Client: Which surface of my target, holo-[acyl-carrier-protein] synthase from Clostridium tetani, does this minibinder cover?

Target sequence: MILGIGIDIIEIIRIKNAIERNSKFMKRVFTEKEIKYFEKINFRHESIAGRFAAKEAIVKALGTGFRNMKITDIEVINDKVGKPLVELKGGALEKIKVYKDVKIHLSISHNRDNAIAYSIIEGECI

Starting binder: DDDLEERLIKKFNLDPEERKIVRKILKILRKIVKGEKEGGNPEEIQELSREIMRLLMGLPTEVRRAVFEIVLKFFDEANKNR

The two are predicted to dock like this:
């Protein structure tokens, strides 16, 4: 069954400004694995904004906001063919442990000015 | 629904194309909420969500921001019906 749905849109310039304004922004928002990925793509702002929108969409799909979790508890990595995969850690993982067969669908897109993501979380009650 | 569309038209002075986009978004949002109540087909919801993403990106910035707040409200409503 569908446990939740979420969507987020972010202006890429807002991500650019956040990075420029706060040297700690990247480490506060992204995991070490995610930062290593961004290094490989020369910190393209569109891609960073897409991952930010993805995390926000997943939080909305979880349905509880940032209560008892950190944004770094949501890790978005690419598989071998470039498809985004989601890993939940810490407080985010705790929110889904009451379900079984949990599946997180994620889609990310961007144009010149905006990045957008949706997430759908499936699972079954125990 | 007609009330939401009318408010957006007046607030942003939407042209005919923008009105068409907003109307289509609202129709899709109703399908998402109804699909959730009827057990939900994940493939269908993914396709409808992808269409909303595409339509939102076609709106001017201020209109997009206002419409996106409505999209969020509908998604929140869909999530609460469990």
């Amino acid at each position: 069954m569908i446990l939740g749905i979420g969507i987020d849109i972010i202006e890429i310039i807002r991500i650019k400004n956040a990075i420029e304004r706060n040297s700690k922004f990247m480490k506060r928002v992204f995991t070490e694995k995610e930062i290593k990925y961004f290094e490989k793509i020369n910190f393209r702002h569109e891609s960073i904004a897409g991952r930010f929108a993805a995390k926000e969409a997943i939080v909305k799909a979880l349905g509880t906001g940032f209560r008892n979790m950190k944004i770094t508890d949501i890790e978005v990595i690419n598989d071998k063919v470039g498809k985004p995969l989601v890993e939940l850690k810490g407080g985010a993982l705790e929110k889904i442990k009451v379900y079984k067969d949990v599946k997180i669908h994620l889609s990310i897109s961007h144009n010149r000015d905006n990045a957008i993501a949706y997430s759908i979380i499936e699972g079954e009650c125990i | 629904d007609d009330d939401l569309e009318e408010r957006l038209i007046k607030k942003f002075n939407l042209d005919p194309e923008e009105r068409k986009i907003v109307r289509k978004i609202l129709k899709i949002l109703r399908k998402i909420v109804k699909g959730e109540k009827e057990g939900g087909n994940p493939e269908e919801i993914q396709e409808l969500s992808r269409e909303i993403m595409r339509l939102l990106m076609g709106l001017p910035t201020e209109v997009r921001r206002a419409v996106f707040e409505i999209v969020l409200k509908f998604f929140d409503e869909a999530n609460k019906n469990r």

Consultant: Mostly a face of beta strands rich in isoleucine, from the target's Ile2 to Ile9 and His105 to Glu122, with Lys60 on a nearby helix. The binder lays its third and fourth helices across it. All structures and binding effects here are computed, not measured, and may be mistaken.

Client: My starting binder is the current lead, and each round makes substitutions in whichever binder leads. Ser49 rests against the target's Tyr118. Would ordering serine 49 to alanine give me a better binder?

Consultant: No, a worse binder is predicted, with no reliable placement on the target. The hydroxyl may suit the polar environment around that tyrosine.

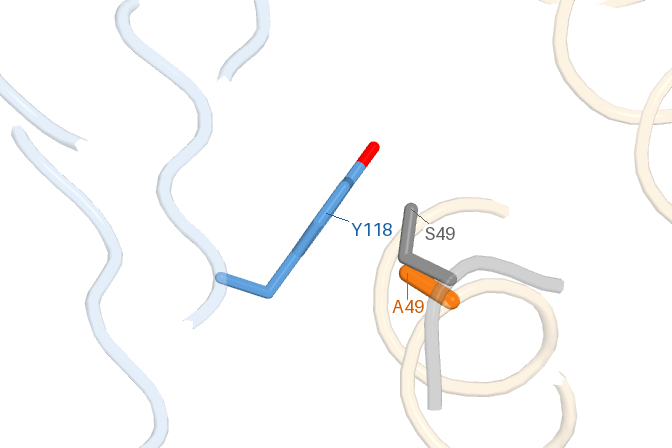
Serine 49 to alanine beside Tyr118, with the old side chain gray, the new one orange and target residues blue. Here and below, any dashes link polar atoms that lie close in one sampled model; the discussion ignores those that don't recur across predictions.

Client: Good or bad for binding: glutamine 46 to isoleucine, methionine 57 to leucine and arginine 65 to alanine? On the target, Gln46 touches His105, Tyr118 and Ile120; Met57 touches His110, Asn111, Asn114 and Ile116; Arg65 forms a salt bridge with Glu11.

Consultant: Bad, the prediction says, and the binding position becomes uncertain. Losing the salt bridge could contribute, but the three effects can't be separated.

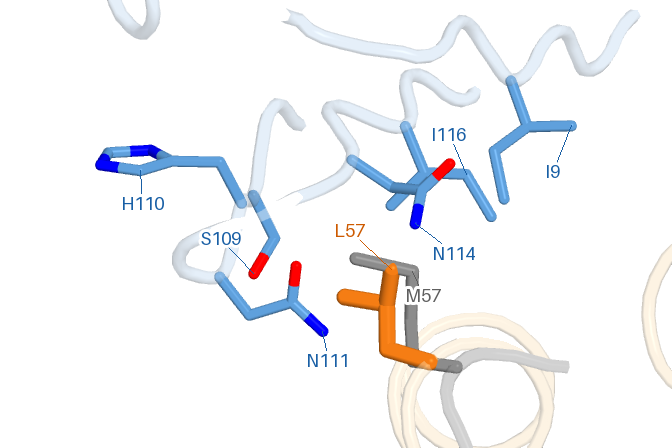
Methionine 57 to leucine near the target's His110, Asn111, Asn114 and Ile116.

Client: Asn79 sits against the target's Gly4 and hydrogen-bonds to the backbone of Ile5. Is the interaction likely to be reinforced by asparagine 79 to leucine?

Consultant: No, likely undermined, and badly; no convincing complex is predicted. Leucine's side chain cannot hydrogen-bond, so it probably leaves that stretch of target backbone without a partner.

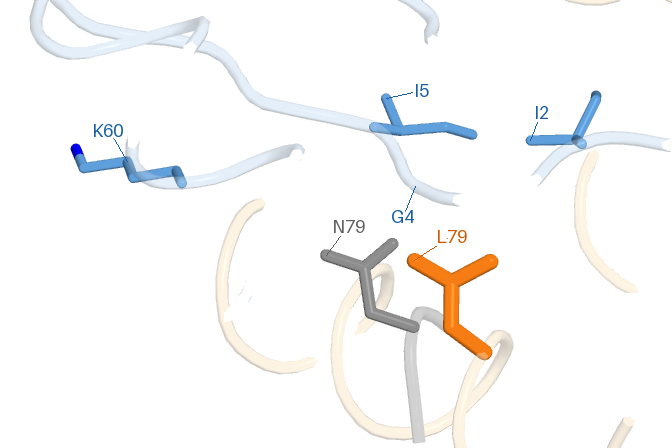
Asparagine 79 to leucine near the target's Gly4 and Ile5.

Client: Would glutamine 46 to valine with serine 49 to phenylalanine give me a better binder? Both old residues touch the target's Tyr118, and Gln46 also reaches His105 and Ile120.

Consultant: No, I expect a worse one, without a dependable fit. Phenylalanine may crowd the tyrosine, or valine may be too short to replace glutamine.

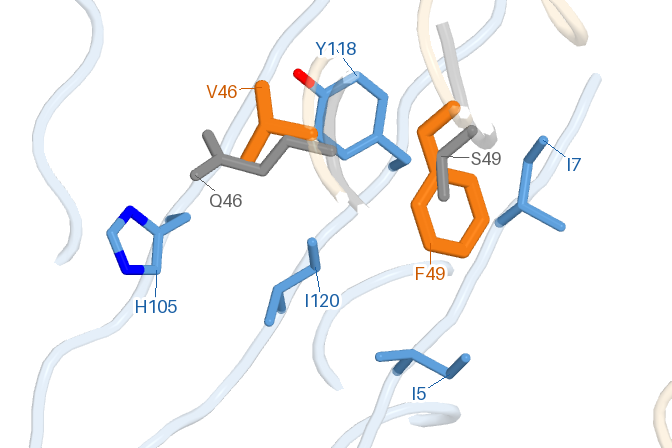
Glutamine 46 to valine and serine 49 to phenylalanine near the target's His105, Tyr118 and Ile120.

Client: Good or bad: methionine 57 to leucine, asparagine 79 to leucine and arginine 82 to glutamine? Met57 lies by the target's Asn111 loop, Asn79 bonds to Ile5, and Arg82 packs against Ile2 and Leu3 and bonds to their backbone.

Consultant: Very bad, as modelled, with no settled placement. Leucine at 79 does comparable harm alone, so this says little about the other two.

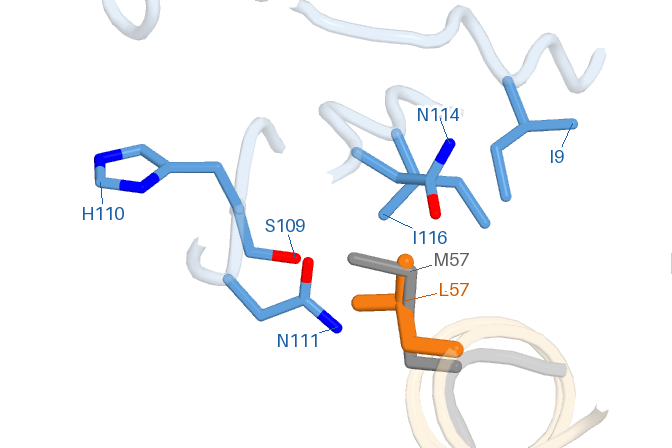
Methionine 57 to leucine, shown with the target's Ser109, His110, Asn111 and Ile116.

Client: Is binding likely to be reinforced by isoleucine 45 to leucine, methionine 53 to tryptophan and phenylalanine 75 to glutamine? Ile45 meets the target's Ile2 and Ile120, Met53 covers Ile116 through Tyr118, and Phe75 covers Ile5 through Ile7.

Consultant: No, it is predicted to be severely undermined, leaving no trustworthy complex. Tryptophan may be too bulky, and glutamine puts a polar group on a greasy patch, though neither is tested alone.

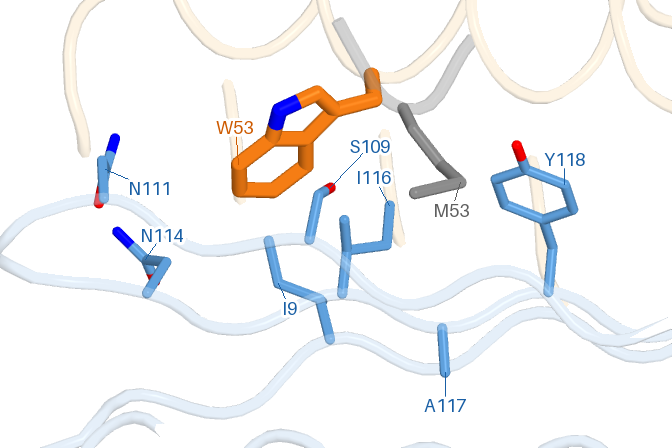
Methionine 53 to tryptophan over the target's Ile116, Ala117 and Tyr118.

Client: Arg50 hydrogen-bonds to the target's Tyr118. Would ordering arginine 50 to serine give me a better binder?

Consultant: Yes, a better binder is predicted, and it becomes the current lead. Serine keeps that bond, the backbone of Gln46 gains another to Tyr118, and Met53 reaches the target's Ser109. Removing a long, positive side chain may let the helix settle more snugly.

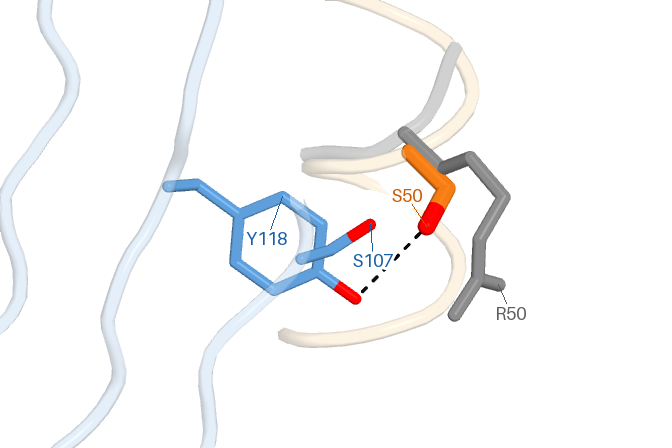
Arginine 50 to serine beside the target's Ser107 and Tyr118.

Client: Phe68 lies across the target's Ile7, Asp8 and Ile9. Good or bad: phenylalanine 68 to lysine?

Consultant: Very bad in the prediction, which finds no firm placement. Although lysine might pair with Asp8, it presumably cannot replace a broad ring packed against two isoleucines.

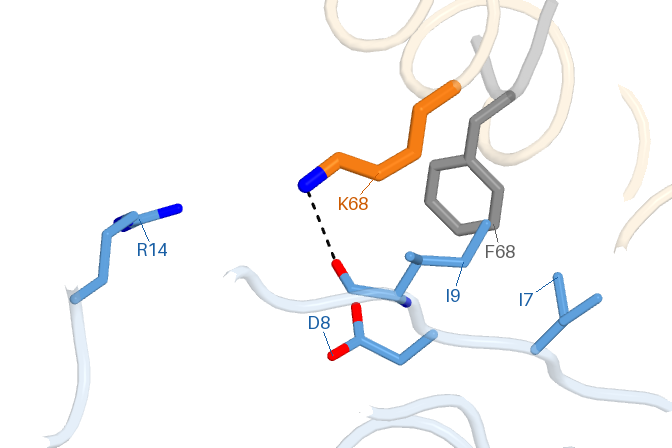
Phenylalanine 68 to lysine near the target's Ile7, Asp8, Ile9 and Arg14.

Client: Is the interaction likely to be reinforced by phenylalanine 68 to lysine together with asparagine 79 to leucine? The old residues hold one target strand, at Ile7 through Ile9 and at Ile5.

Consultant: No, likely undermined by a wide margin, with no credible complex modelled. Each is damaging alone, and there is no sign that they compensate for each other.

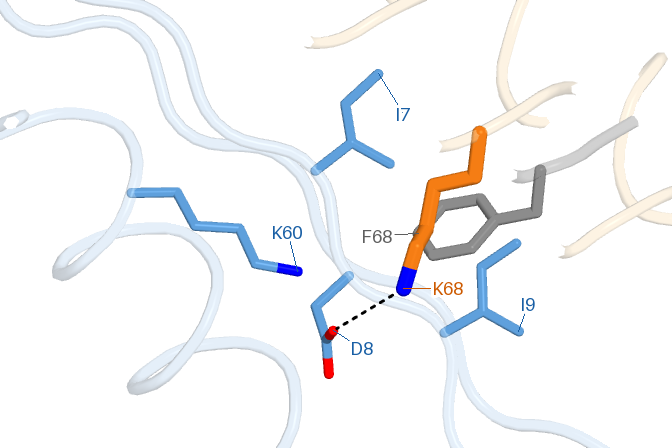
Phenylalanine 68 to lysine, shown with the target's Ile7, Asp8, Ile9 and Lys60.

Client: Would phenylalanine 68 to leucine plus phenylalanine 75 to methionine give me a better binder? Together those rings cover the target's Ile5 through Ile9.

Consultant: No, a much worse one is expected, and its position is unresolved. Both replacements are hydrophobic, so the size or flatness of at least one ring seems to matter.

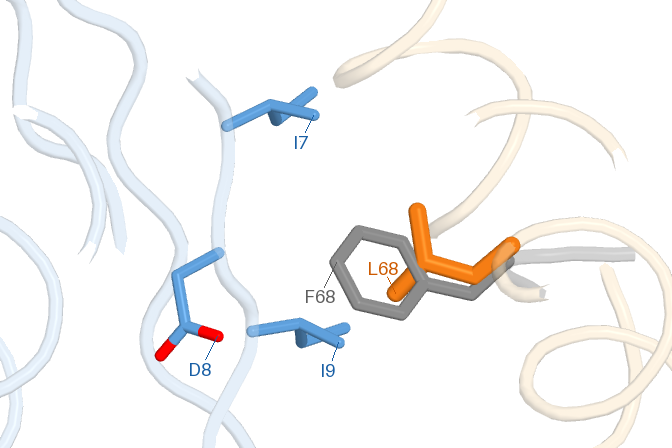
Phenylalanine 68 to leucine, laid onto the earlier design's pose, by the target's Ile7, Asp8 and Ile9.

Client: Pro42 touches the target's Ile2 and Glu122, and Ser50 bonds to Tyr118. Good or bad: proline 42 to valine with serine 50 to aspartate?

Consultant: Very good, by prediction, so this is now the current lead. Val42 adds the target's His105, and Asp50 packs against Tyr118 as well as bonding to it. Ile45, Gln46 and Met53 lose their contacts with Ile2, His105 and Ser109, respectively. A short carboxylate may suit the tyrosine hydroxyl, but valine could equally deserve the credit.

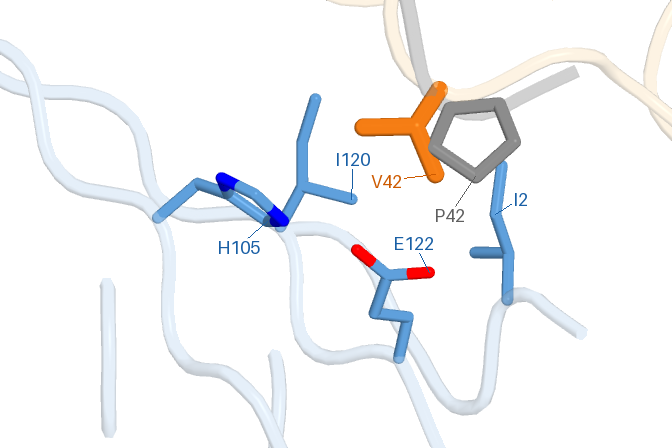
Proline 42 to valine among the target's Ile2, His105, Ile120 and Glu122.

Client: Is binding likely to be reinforced by methionine 53 to leucine and arginine 65 to tyrosine? Met53 spans the target's Ile116 through Tyr118, and Arg65 pairs with Glu11.

Consultant: No, the prediction has it undermined. Tyr65 packs against the target's Ile9, Glu11 and Asn114, bonding to Asn114 and the Glu11 backbone, but the salt bridge goes and Leu53 misses Ala117. Branched leucine may fit these strands less well than flexible methionine.

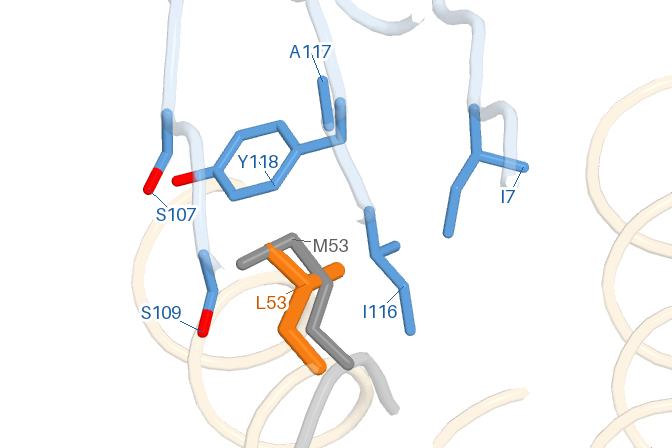
Methionine 53 to leucine over the target's Ile116, Ala117 and Tyr118.

Client: Would ordering phenylalanine 68 to tyrosine, leucine 72 to threonine and alanine 78 to threonine give me a better binder? Phe68 covers the target's Ile7 through Ile9, Leu72 leans on Lys60, and Ala78 grazes Ile5.

Consultant: No, a worse binder, as computed. Tyr68 keeps the packing and adds hydrogen bonds to the target's Asp8, Lys60 and Ile7 backbone. However, Thr72 only brushes Ile7 and Lys60, and Thr78 makes no lasting contact. The new bonds may not repay the lost packing at 72, and threonine is a poor helix former.

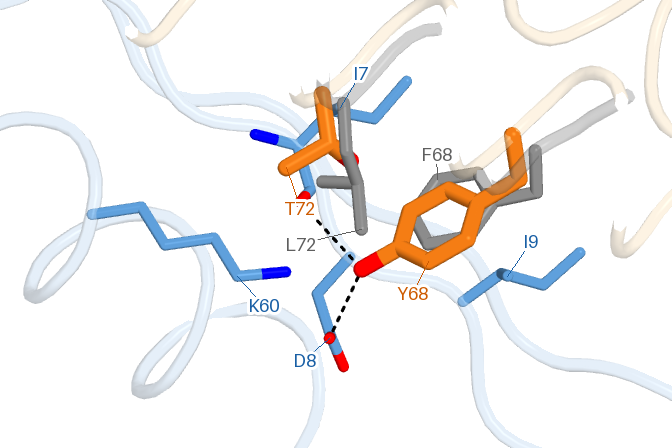
Phenylalanine 68 to tyrosine and leucine 72 to threonine near the target's Ile7, Asp8, Ile9 and Lys60.

Client: Good or bad: methionine 53 to phenylalanine with asparagine 79 to isoleucine? Met53 lies on the target's Ile116 through Tyr118, and Asn79 bonds to the Ile5 backbone.

Consultant: Very bad, I expect, as no clear binding position emerges. Isoleucine, like leucine, cannot make that bond, and a rigid ring at 53 may add crowding.

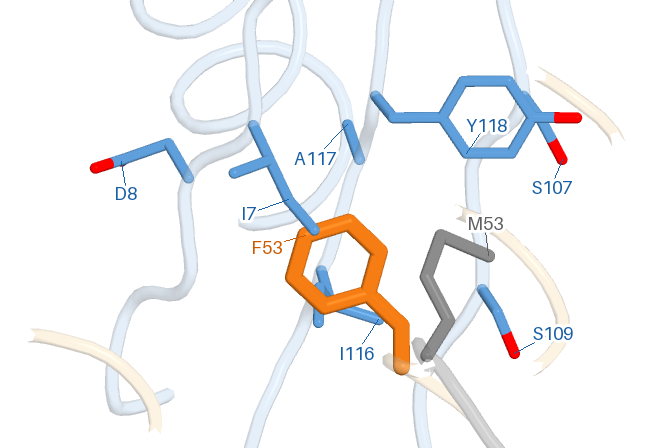
Methionine 53 to phenylalanine, laid onto the earlier design's pose, near the target's Ile116, Ala117 and Tyr118.

Client: Asp50 bonds to the target's Tyr118, and Arg65 pairs with Glu11. Is the interaction likely to be reinforced by aspartate 50 to glutamate and arginine 65 to phenylalanine?

Consultant: No, likely undermined, according to the predictions. Glu50 keeps Tyr118 and adds a bond to the target's Ser107, while Phe65 packs against Ile9, Glu11 and Asn114. The lost salt bridge or glutamate's extra flexibility might be responsible, but the contacts don't settle it.

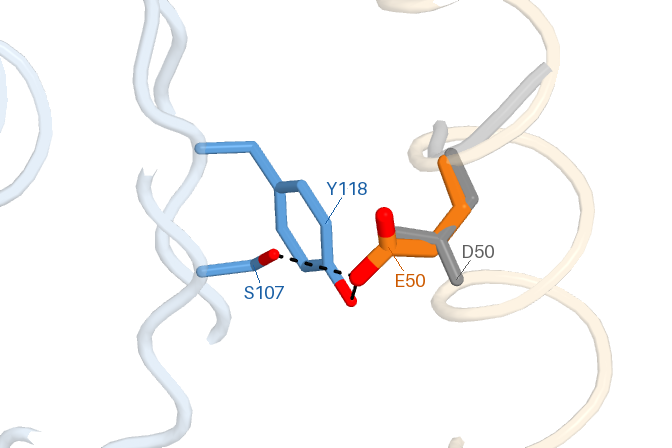
Aspartate 50 to glutamate beside the target's Ser107 and Tyr118.

Client: Would isoleucine 45 to valine and leucine 72 to glutamine give me a better binder? Ile45 currently touches the target's Ile120, and Leu72 touches Lys60.

Consultant: Yes, a better binder is predicted, and it takes over as the current lead. Val45 meets both Ile2 and Ile120, while Gln72 keeps the packing on Lys60 and adds a hydrogen bond. Glutamine plausibly suits both the lysine's carbon chain and its charged tip, though valine may contribute too.

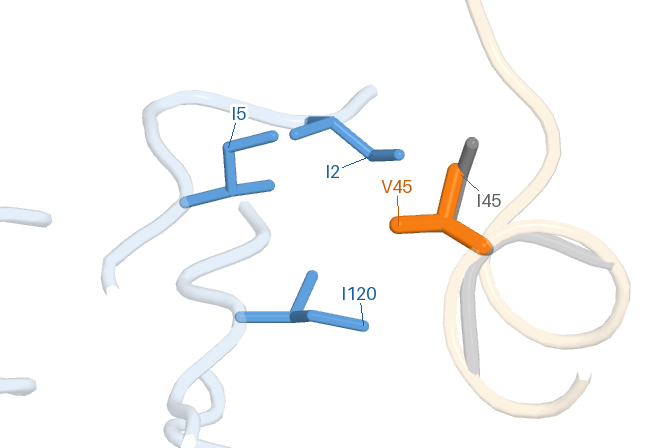
Isoleucine 45 to valine near the target's Ile2, Ile5 and Ile120.

Client: Good or bad: glutamate 36 to isoleucine, leucine 56 to isoleucine and methionine 57 to leucine? Glu36 touches the target's Ile2, Leu56 touches Ile116, and Met57 touches His110, Asn111, Asn114 and Ile116.

Consultant: Good, in the prediction, so all three enter the current lead. Ile36 covers the target's Ile2 and Ile5, and Ile56 stays on Ile116. Leu57 trades Asn114 for Ser109, and its backbone bonds to Asn111. Asp50 and Met53 also reach Ser107. Replacing a charge beside two isoleucines plausibly helps, though the credit can't be divided. Leucine at 57 evidently can be accommodated, despite its earlier losing combinations.

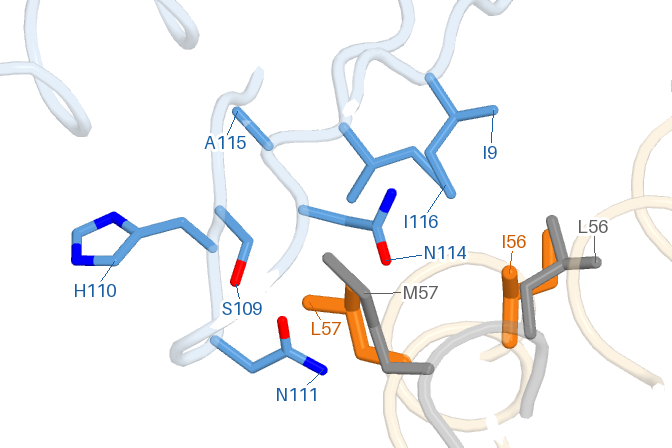
Methionine 57 to leucine and leucine 56 to isoleucine near the target's Ser109, His110, Asn111 and Ile116.

Client: Arg65 now sits near the target's similarly charged Arg14, and Arg82 touches Leu3 and bonds to its backbone. Is binding likely to be reinforced by arginine 65 to tyrosine and arginine 82 to lysine?

Consultant: No, likely left as is; the predictions are about level, so the current lead stays. Tyr65 packs against the target's Ile9 and Glu11 and bonds to Asn114, while Lys82 gives up Leu3 for a bond to the Ile2 backbone. The effects may cancel, or both may be small.

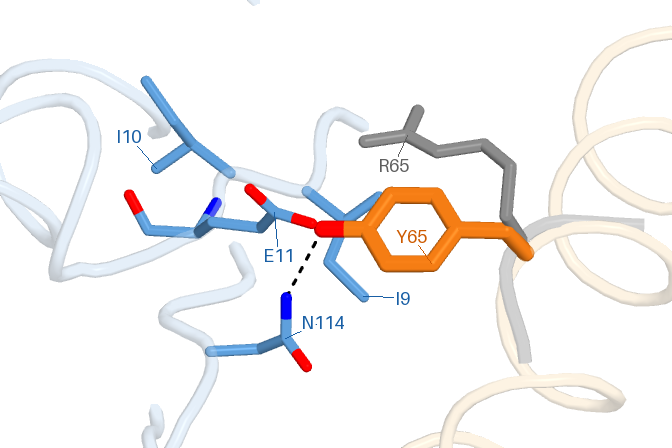
Arginine 65 to tyrosine near the target's Ile9, Glu11 and Asn114.

Client: Which design comes out best overall?

Consultant: The current lead, which carries Ile36, Val42, Val45, Asp50, Ile56, Leu57 and Gln72. It is predicted to bind far better than the starting design, with a confidently modelled interface.

Final binder: DDDLEERLIKKFNLDPEERKIVRKILKILRKIVKGIKEGGNVEEVQELSDEIMRLILGLPTEVRRAVFEIVQKFFDEANKNR

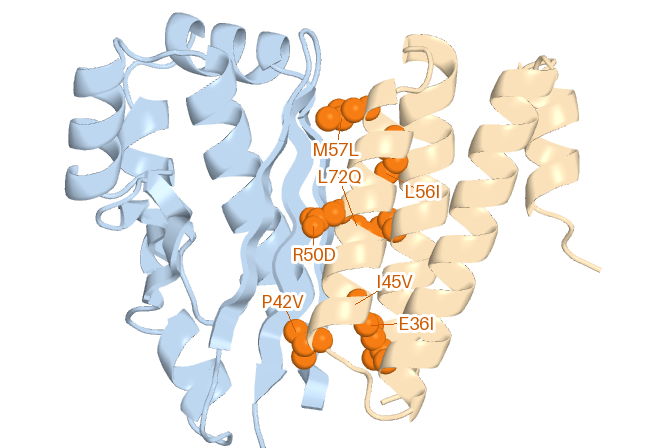
The whole final complex, with the target pale blue, the binder pale orange and the side chains that differ from the start as orange spheres.

Client: So what does this target want from a binder?

Consultant: The predictions favor hydrophobic cover for its strands: the binder's Phe68 and Phe75 over the target's Ile5 through Ile9, flexible Met53 over Ile116 through Tyr118, and compact branched residues at binder positions 36, 42, 45, 56 and 57. They also favor well-placed polar partners: Asn79 for the target's Ile5 backbone, Gln72 for Lys60, and Ser49 plus a short polar residue at 50 for Tyr118. Several of these preferences rest on combined substitutions.

They argue against a hydrophobic residue at binder position 79, lysine at 68, alanine at 49 and giving up both phenylalanines. Less firmly, they disfavor large rings at 53 and replacing Gln46. Extra contacts are no guarantee either: aromatic residues at 65 touch more of the target, yet no design carrying one is predicted to improve on its lead.